Client: The target is Exoenzyme S synthesis protein C from Arsenophonus: MDVKDCIDQIFGQFSQKYQLPLLMLNQEGIAALRFDEKLQVCCIFLQEQELLALQIDIADLSEVSEGIFRQLASFNRYWYQFNLHFGFDETSLKIQLYSQITIANLTLDKFEHRLTSILDHAEFWQELLCEPVKKAVYKGQFQGMKV

The starting design is a 68-residue minibinder: LQEKFQAAQAKFAAEGVEDPDEIYKLGYEDVAREFKSQRPGKSSVVLNEDESSGEVVEIELPPTDISQ

Co-folded model of the target and the binder:
Amino acid sequence: MDVKDCIDQIFGQFSQKYQLPLLMLNQEGIAALRFDEKLQVCCIFLQEQELLALQIDIADLSEVSEGIFRQLASFNRYWYQFNLHFGFDETSLKIQLYSQITIANLTLDKFEHRLTSILDHAEFWQELLCEPVKKAVYKGQFQGMKV
Amino acid sequence: LQEKFQAAQAKFAAEGVEDPDEIYKLGYEDVAREFKSQRPGKSSVVLNEDESSGEVVEIELPPTDISQ
């Protein structure tokens, strides 16, 4: 079975299980899901590596304090505990969180759990990095809140 | 931020957890639970990069360790 056919099968199962429109990779090998109007996960087919990558934006690189990089690096030290790691996209100037799934091991259950995992961790880090104390200049509690 | 993680890690170390990897994981999850909603249940989802699609569907993904 072709590696892309495995992805198509799992995406079809996902769409059917949750009564969604068919989740499909575009011509660039990317499918996007936006959760709760704010958490956009990109599923990226890495053909040569035979991986399905999940990617989500966490914060603008320009909006975080220098101290945060130590925490991101510490998290990456233990990447294997969550199957998640951070990176920086210099084109968009975003801190991003990634997960990788070997397509040979891809199942609907694993895909679902990796989605939940990346979403929950991303939500935590987005909230953490948007706290006013973390932005190098304290502007009061009010500015860090999402009302 | 670093203070919260260090405090949580120290707590588990004082409770007798010896593996540094486990101390980090337990400490991280402990802090993360404070930020996570107690009812993570349903999410609304929209597929595709094109916002004009407008199809919103509610789904319930399985929970993670943070959701517990």
């Amino acid at each position: 079975m072709d590696v892309k056919d495995c992805i198509d099968q799992i995406f079809g199962q996902f769409s059917q299980k949750y009564q969604l429109p068919l989740l499909m990779l575009n011509q660039e090998g990317i499918a996007a899901l936006r959760f709760d109007e704010k958490l956009q996960v990109c599923c990226i087919f890495l053909q040569e590596q035979e991986l399905l990558a999940l990617q989500i934006d966490i914060a603008d690189l320009s909006e975080v304090s220098e101290g945060i990089f130590r925490q991101l690096a510490s998290f990456n030290r233990y990447w294997y505990q969550f199957n998640l790691h951070f990176g920086f996209d210099e084109t968009s100037l975003k801190i991003q969180l990634y997960s990788q799934i070997t397509i040979a091991n891809l199942t609907l259950d694993k895909f679902e759990h990796r989605l939940t995992s990346i979403l929950d961790h991303a939500e935590f880090w987005q909230e953490l990095l948007c706290e006013p104390v973390k932005k190098a200049v304290y502007k009061g509690q009010f500015q860090g809140m999402k009302v | 931020l670093q203070e919260k993680f260090q405090a949580a890690q120290a707590k588990f170390a004082a409770e007798g957890v010896e593996d540094p990897d486990e101390i980090y994981k337990l400490g991280y999850e402990d802090v993360a639970r404070e930020f996570k909603s107690q009812r993570p249940g349903k999410s609304s989802v929209v597929l595709n990069e094109d916002e004009s699609s407008g199809e919103v569907v509610e789904i319930e993904l399985p929970p993670t360790d943070i959701s517990q």

Where does it sit?

Consultant: All structures and outcomes here are computed, not measured. The binder's second helix lies against an aromatic patch formed by target Phe75, Phe82, His121, Phe124 and Trp125. Its first strand pairs with the target backbone from Ala32 to Asp36, and its tail follows the target helix bearing Thr116.

Client: Do arginine in place of binder Ser43 and proline in place of Glu49 improve or worsen binding?

Consultant: They improve predicted binding. Ser43 only grazed the target, whereas Arg43 forms salt bridges with target Asp36, Asp120 and Glu123. Pro49 rests against target Ala32 and Arg34. Either mutation could be responsible, and both enter the reference, our best design so far.

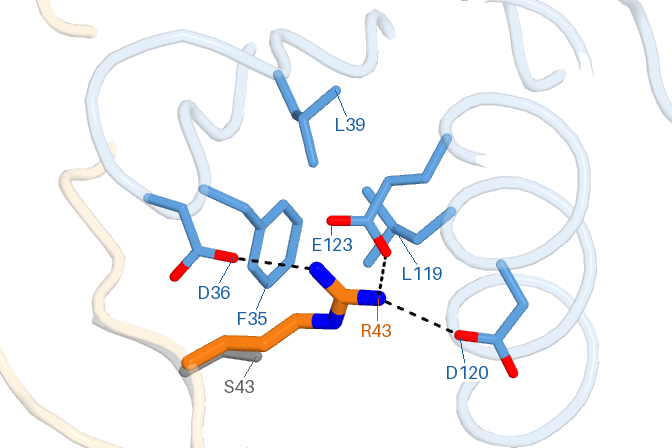
Arginine in place of Ser43 near target Asp36, Asp120 and Glu123, with the old side chain gray, the new orange and target residues blue. Throughout, dashed lines are the polar contacts of just the one model drawn; the text goes by what most predictions agree on, which may be fewer bonds.

Client: Would swapping the reference for a variant with glutamate in place of Tyr28 improve our hit?

Consultant: No, a predicted setback. Tyr28 touches all five residues of the aromatic patch and hydrogen-bonds to target His121 and Trp125. Glutamate reaches only target Phe75, and its charge probably suits these surroundings poorly.

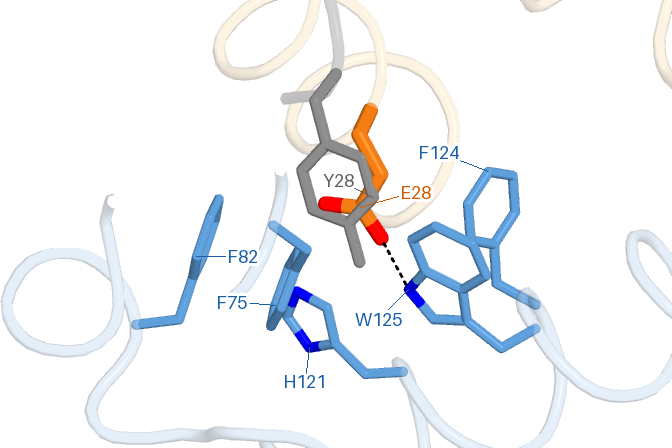
Glutamate in place of Tyr28, with target Phe75, His121 and Trp125.

Client: Would alanine in place of Leu47 and methionine in place of Glu51 help or hurt?

Consultant: Neither, really, in the prediction. Alanine gives up leucine's packing against target Leu20, Pro21, Leu23 and Leu33, and methionine finds no lasting partner. Binder Asn48 picks up contacts with target Leu22 through Met24, which may compensate.

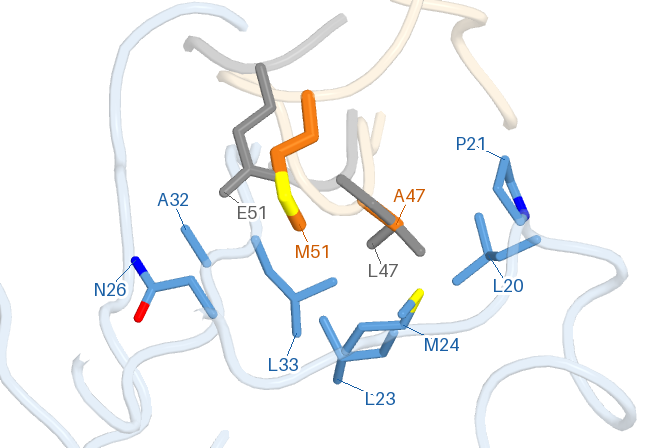
Alanine in place of Leu47 and methionine in place of Glu51, with target Pro21, Leu23 and Asn26.

Client: Say whether tyrosine in place of Pro62 raises binding.

Consultant: It doesn't; predicted binding is flat. Tyrosine loses target Glu112 but still touches His113, and its backbone keeps the hydrogen bond to target Thr116.

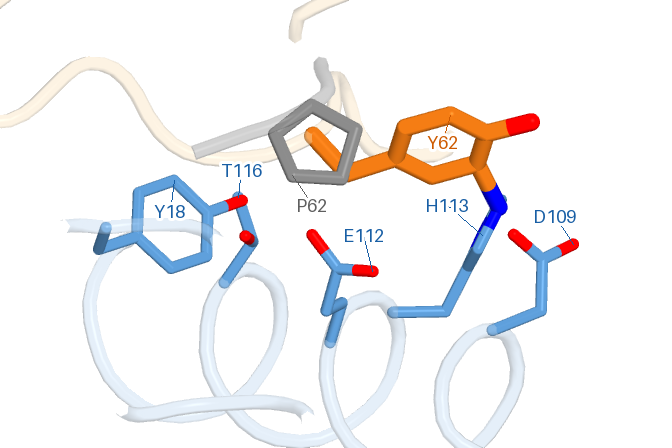
Tyrosine in place of Pro62, with target Glu112, His113 and Thr116.

Client: Do phenylalanine in place of Tyr28 and methionine in place of Ser44 improve or worsen binding?

Consultant: They worsen modelled binding. Phenylalanine keeps the aromatic packing but lacks the hydroxyl that bonds to target His121 and Trp125. Methionine preserves strand pairing but loses serine's side-chain bond to target Asp36. Either missing hydroxyl could matter.

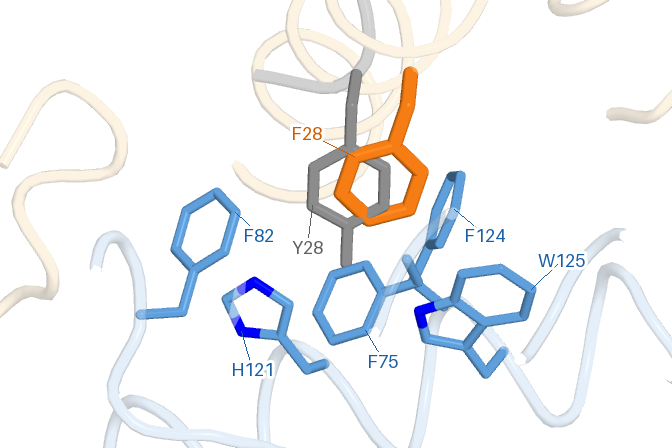
Phenylalanine in place of Tyr28, with target His121 and Trp125.

Client: Would moving to asparagine in place of Asp21 improve our hit?

Consultant: Yes, a large predicted improvement, and it joins the reference. Aspartate formed a salt bridge with target Arg77; asparagine simply lies against that residue and makes a backbone hydrogen bond with target Tyr78. A neutral amide may be cheaper to shield from water, though the contacts alone don't explain so large a gain.

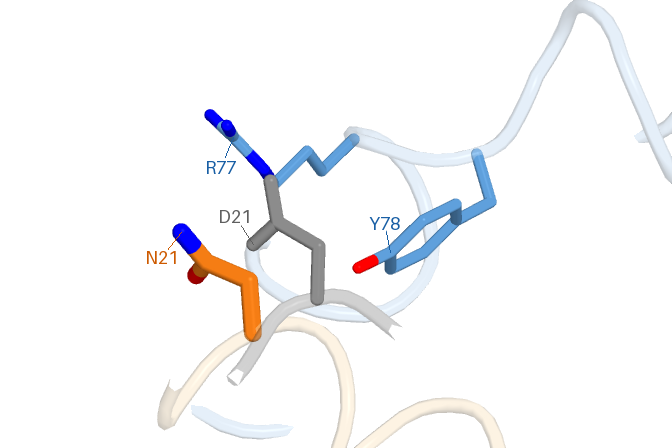
Asparagine in place of Asp21, with target Arg77 and Tyr78.

Client: Would serine in place of Leu1 and glutamine in place of Phe5 help or hurt?

Consultant: Hurt, badly, by prediction. Leu1 covered target Phe124, Glu127 and Leu128, while Phe5 brushed the surface. Neither polar replacement holds a contact, and the binder shifts, plausibly because it loses a hydrophobic anchor.

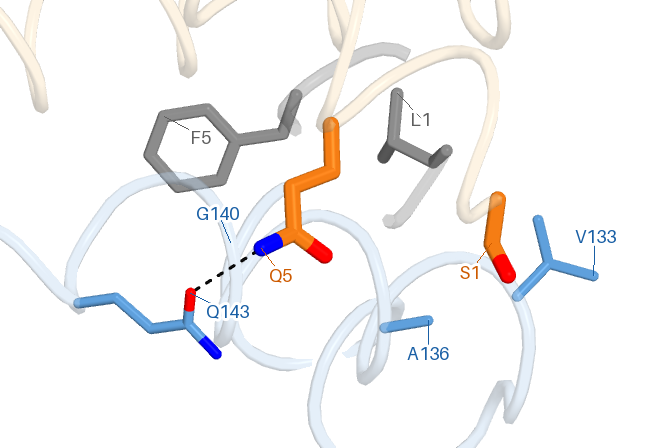
Serine in place of Leu1 and glutamine in place of Phe5, with the old binder laid onto the new pose near target Val133 and Ala136.

Client: Say whether tryptophan in place of Tyr28 raises binding.

Consultant: It doesn't; it sharply lowers predicted binding. Tryptophan loses both of tyrosine's hydrogen bonds and its contacts with target Phe75 and Phe124. The larger ring system probably fits the patch poorly.

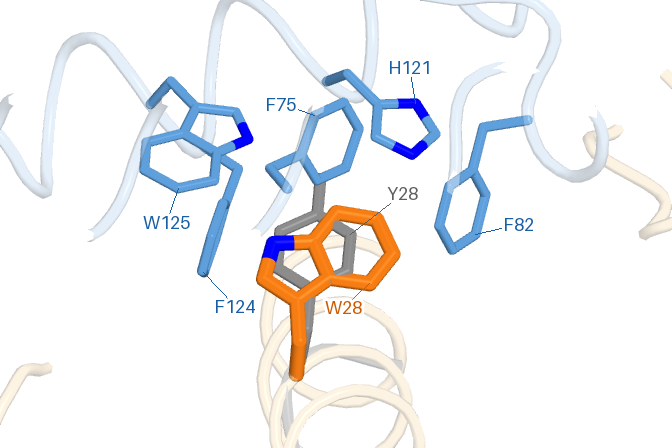
Tryptophan in place of Tyr28, with target Phe75, Phe82 and Phe124.

Client: Does asparagine in place of Lys36 improve or worsen binding?

Consultant: Neither; the prediction looks neutral. Asparagine still touches target Asp120, without the salt bridge. A new bridge between binder Arg39 and target Asp36 may offset that.

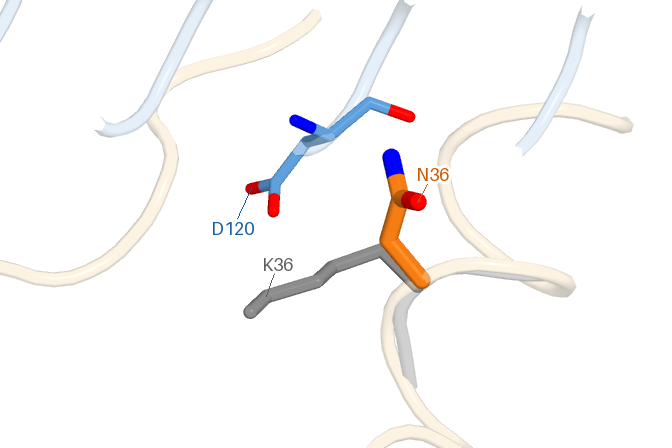
Asparagine in place of Lys36, with target Asp120.

Client: Would a variant with methionine in place of Asn21 and phenylalanine in place of Val31 improve on the reference?

Consultant: No, a large predicted setback. Methionine trades the backbone bond with target Tyr78 for packing on Phe75, Tyr78 and Gln81. Phe31 spreads from target Phe124 to Glu123 and Glu127, while binder Leu1 and Gln2 lose contacts. Crowding is possible, but this trial cannot separate the mutations.

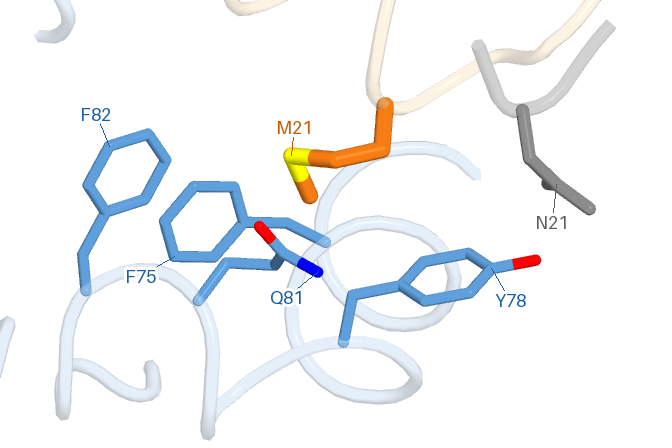
Methionine in place of Asn21, with the old binder laid onto the new pose near target Phe75, Tyr78 and Gln81.

Client: Would leucine in place of Asn48 and tyrosine in place of Glu51 help or hurt?

Consultant: They are predicted to hurt greatly. Asn48 held target Ala32 through both backbone and side-chain hydrogen bonds, while Glu51 hardly reached the target. Leucine cannot make that side-chain bond, but the variant cannot be placed reliably, so its contacts are unknown.

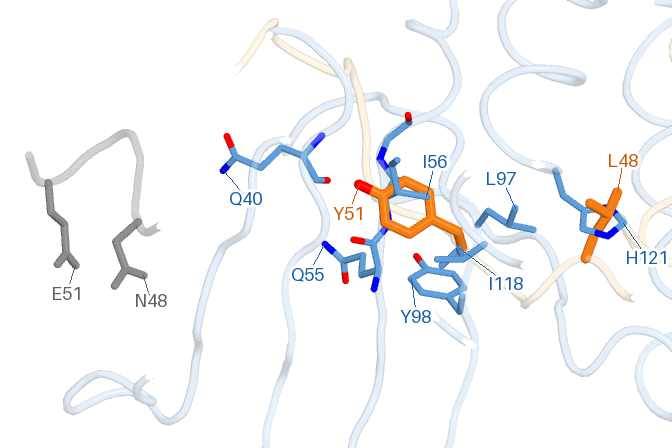
Leucine in place of Asn48 and tyrosine in place of Glu51, laid onto the earlier pose, with target Gln40, Gln55 and Tyr98.

Client: Say whether phenylalanine in place of Glu22 and aspartate in place of Glu60 raise binding.

Consultant: They don't; computed binding is flat. Binder position 22 only skims target Tyr78 either way, and Asp60 adds a backbone hydrogen bond with target Tyr18 to no evident benefit.

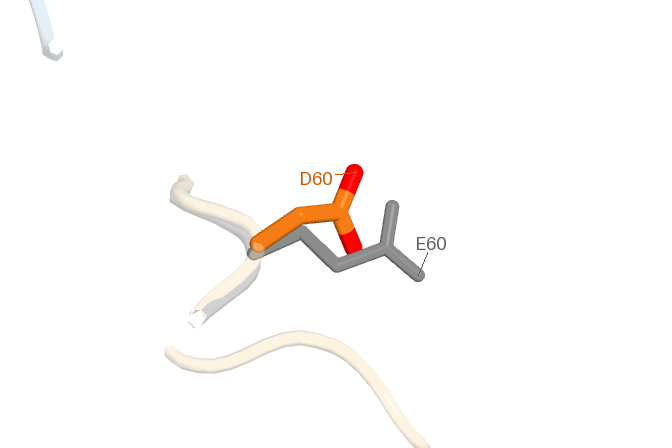
Aspartate in place of Glu60, with no target residue close enough to draw.

Client: Does threonine in place of Asp50 improve or worsen binding?

Consultant: Neither; it is modelled as neutral. Aspartate scarcely met target Gln40 and threonine has no stable contact, so little seems at stake.

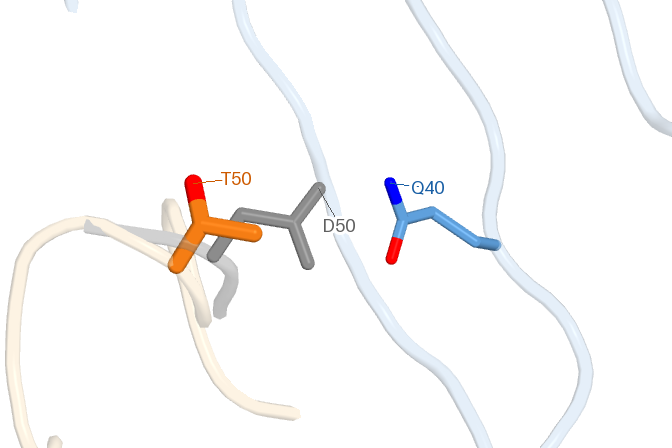
Threonine in place of Asp50, with target Gln40.

Client: Would switching to tyrosine in place of Asn21 and aspartate in place of Val46 improve our hit?

Consultant: No, a major predicted setback. Tyrosine contacts target Tyr78, Tyr80 and Gln81, but loses Arg77 and the backbone bond with Tyr78. Asp46 keeps its strand pairing and adds a salt bridge to target Arg34. Tyrosine's bulk or aspartate's poor strand propensity may outweigh the added contacts.

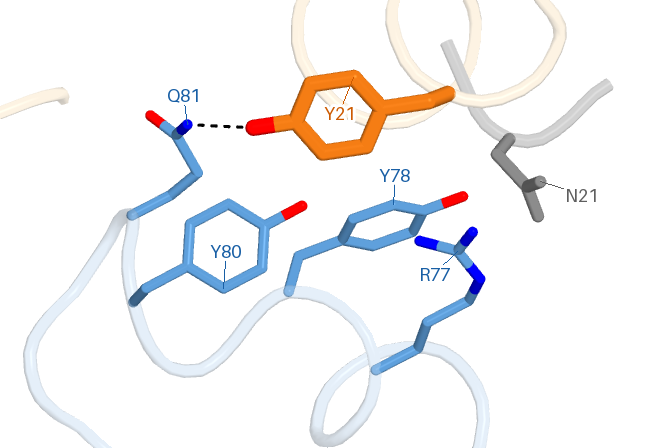
Tyrosine in place of Asn21, with target Arg77, Tyr78, Tyr80 and Gln81.

Client: Would phenylalanine in place of Tyr24 and serine in place of Arg43 help or hurt?

Consultant: Help, by prediction, and both enter the reference. Phe24 nestles against target Gln71, Ser74 and Phe75 without tyrosine's hydrogen bonds, and serine surrenders arginine's salt bridges. Meanwhile binder Thr64, Ile66 and Ser67 gain interactions with target His113, His121 and Gln81, respectively. A better-seated tail may explain the gain, but neither mutation can take sole credit.

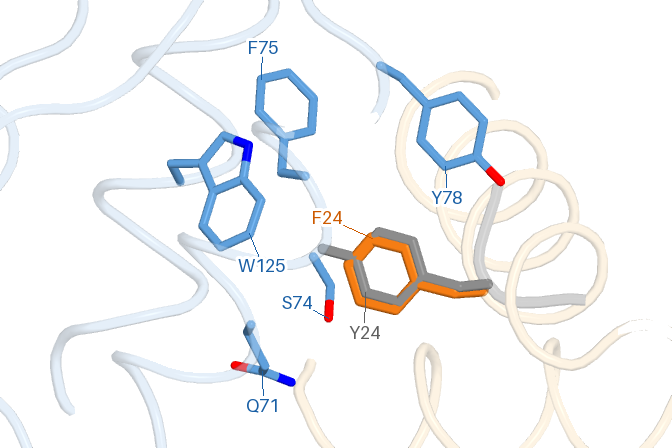
Phenylalanine in place of Tyr24, with target Gln71, Ser74 and Phe75.

Client: Say whether glutamate in place of Ala32 raises binding.

Consultant: It doesn't; it lowers predicted binding. Alanine sat against target Phe124. Glutamate keeps that contact but brings negative charge near target Asp120, which loses its salt bridge to binder Lys36. Repulsion is a likely cause.

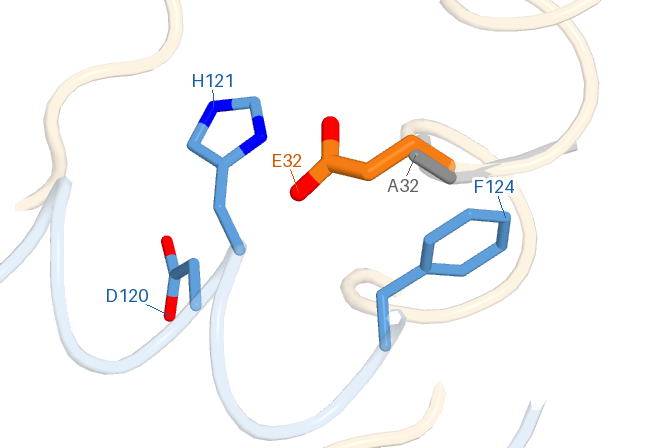
Glutamate in place of Ala32, with target Asp120, His121 and Phe124.

Client: Does histidine in place of Ser44 improve or worsen binding?

Consultant: It worsens computed binding. The backbone bonds to target Asp36 persist, so local contacts don't explain it. Farther away, binder Thr64 leaves target His113, and binder Ile66 loses its hydrogen bond to target His121.

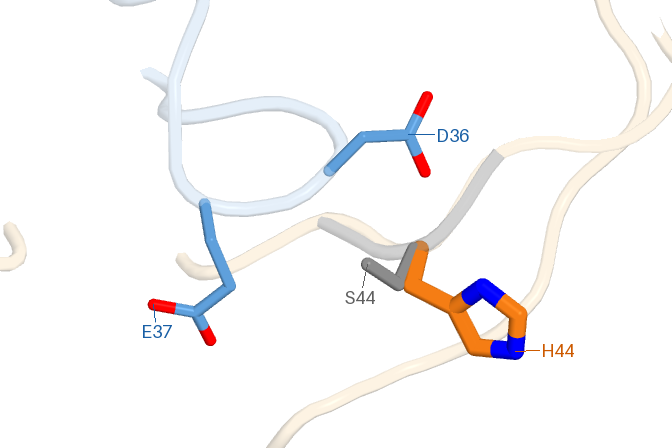
Histidine in place of Ser44, with target Asp36 and Glu37.

Client: Would adopting leucine in place of Ile66 improve our hit?

Consultant: No, a predicted setback. Leucine touches target Asp120 and His121, but the tail's backbone bonds to target His121 and Gln81 disappear. Isoleucine's branching close to the backbone may help position the tail.

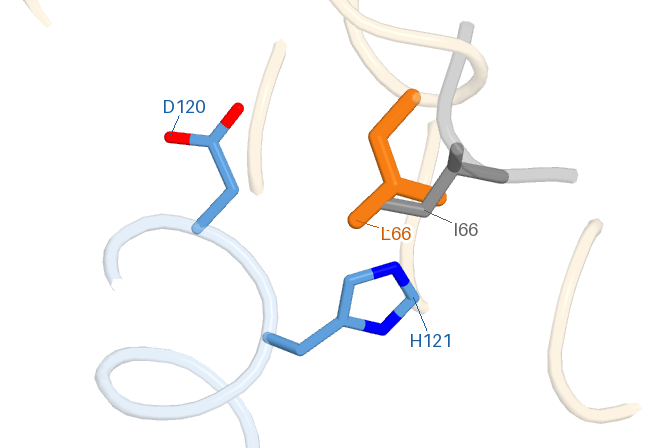
Leucine in place of Ile66, with target Asp120 and His121.

Client: Which design comes out best?

Consultant: The one carrying Asn21, Phe24 and Pro49, with Ser43 restored. Its modelled interface is confident, and it is predicted to bind far better than the start: LQEKFQAAQAKFAAEGVEDPNEIFKLGYEDVAREFKSQRPGKSSVVLNPDESSGEVVEIELPPTDISQ

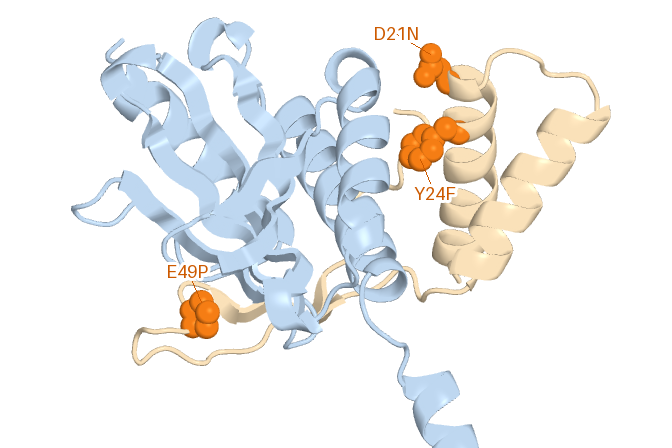
The final complex, with the target pale blue, the binder pale orange and side chains differing from the start as orange spheres.

Client: What does this target want from a binder?

Consultant: The predictions favor tyrosine at binder position 28, where ring and hydroxyl both engage the aromatic patch; glutamate and tryptophan each fall short. They favor neutral, compact asparagine at 21, the only mutation to improve the design alone. Nearby, the best design covers the target's helices with nonpolar Leu1, Phe24, Val31 and Ala32.

Along the binder's strand, they favor intact backbone pairing, with small Ser44 and hydrogen-bonding Asn48, though the latter was only changed in a pair. In the tail, they prefer Ile66 to leucine. Binder positions 36, 50 and 62 tolerate the replacements tried.

They argue against an acid at 32 beside target Asp120 and a bulky residue at 44. Less certainly, given paired mutations, they also discourage bulk at 21 or 31 and polar residues at 1 and 5. Extra contacts or salt bridges alone do not ensure better predicted binding.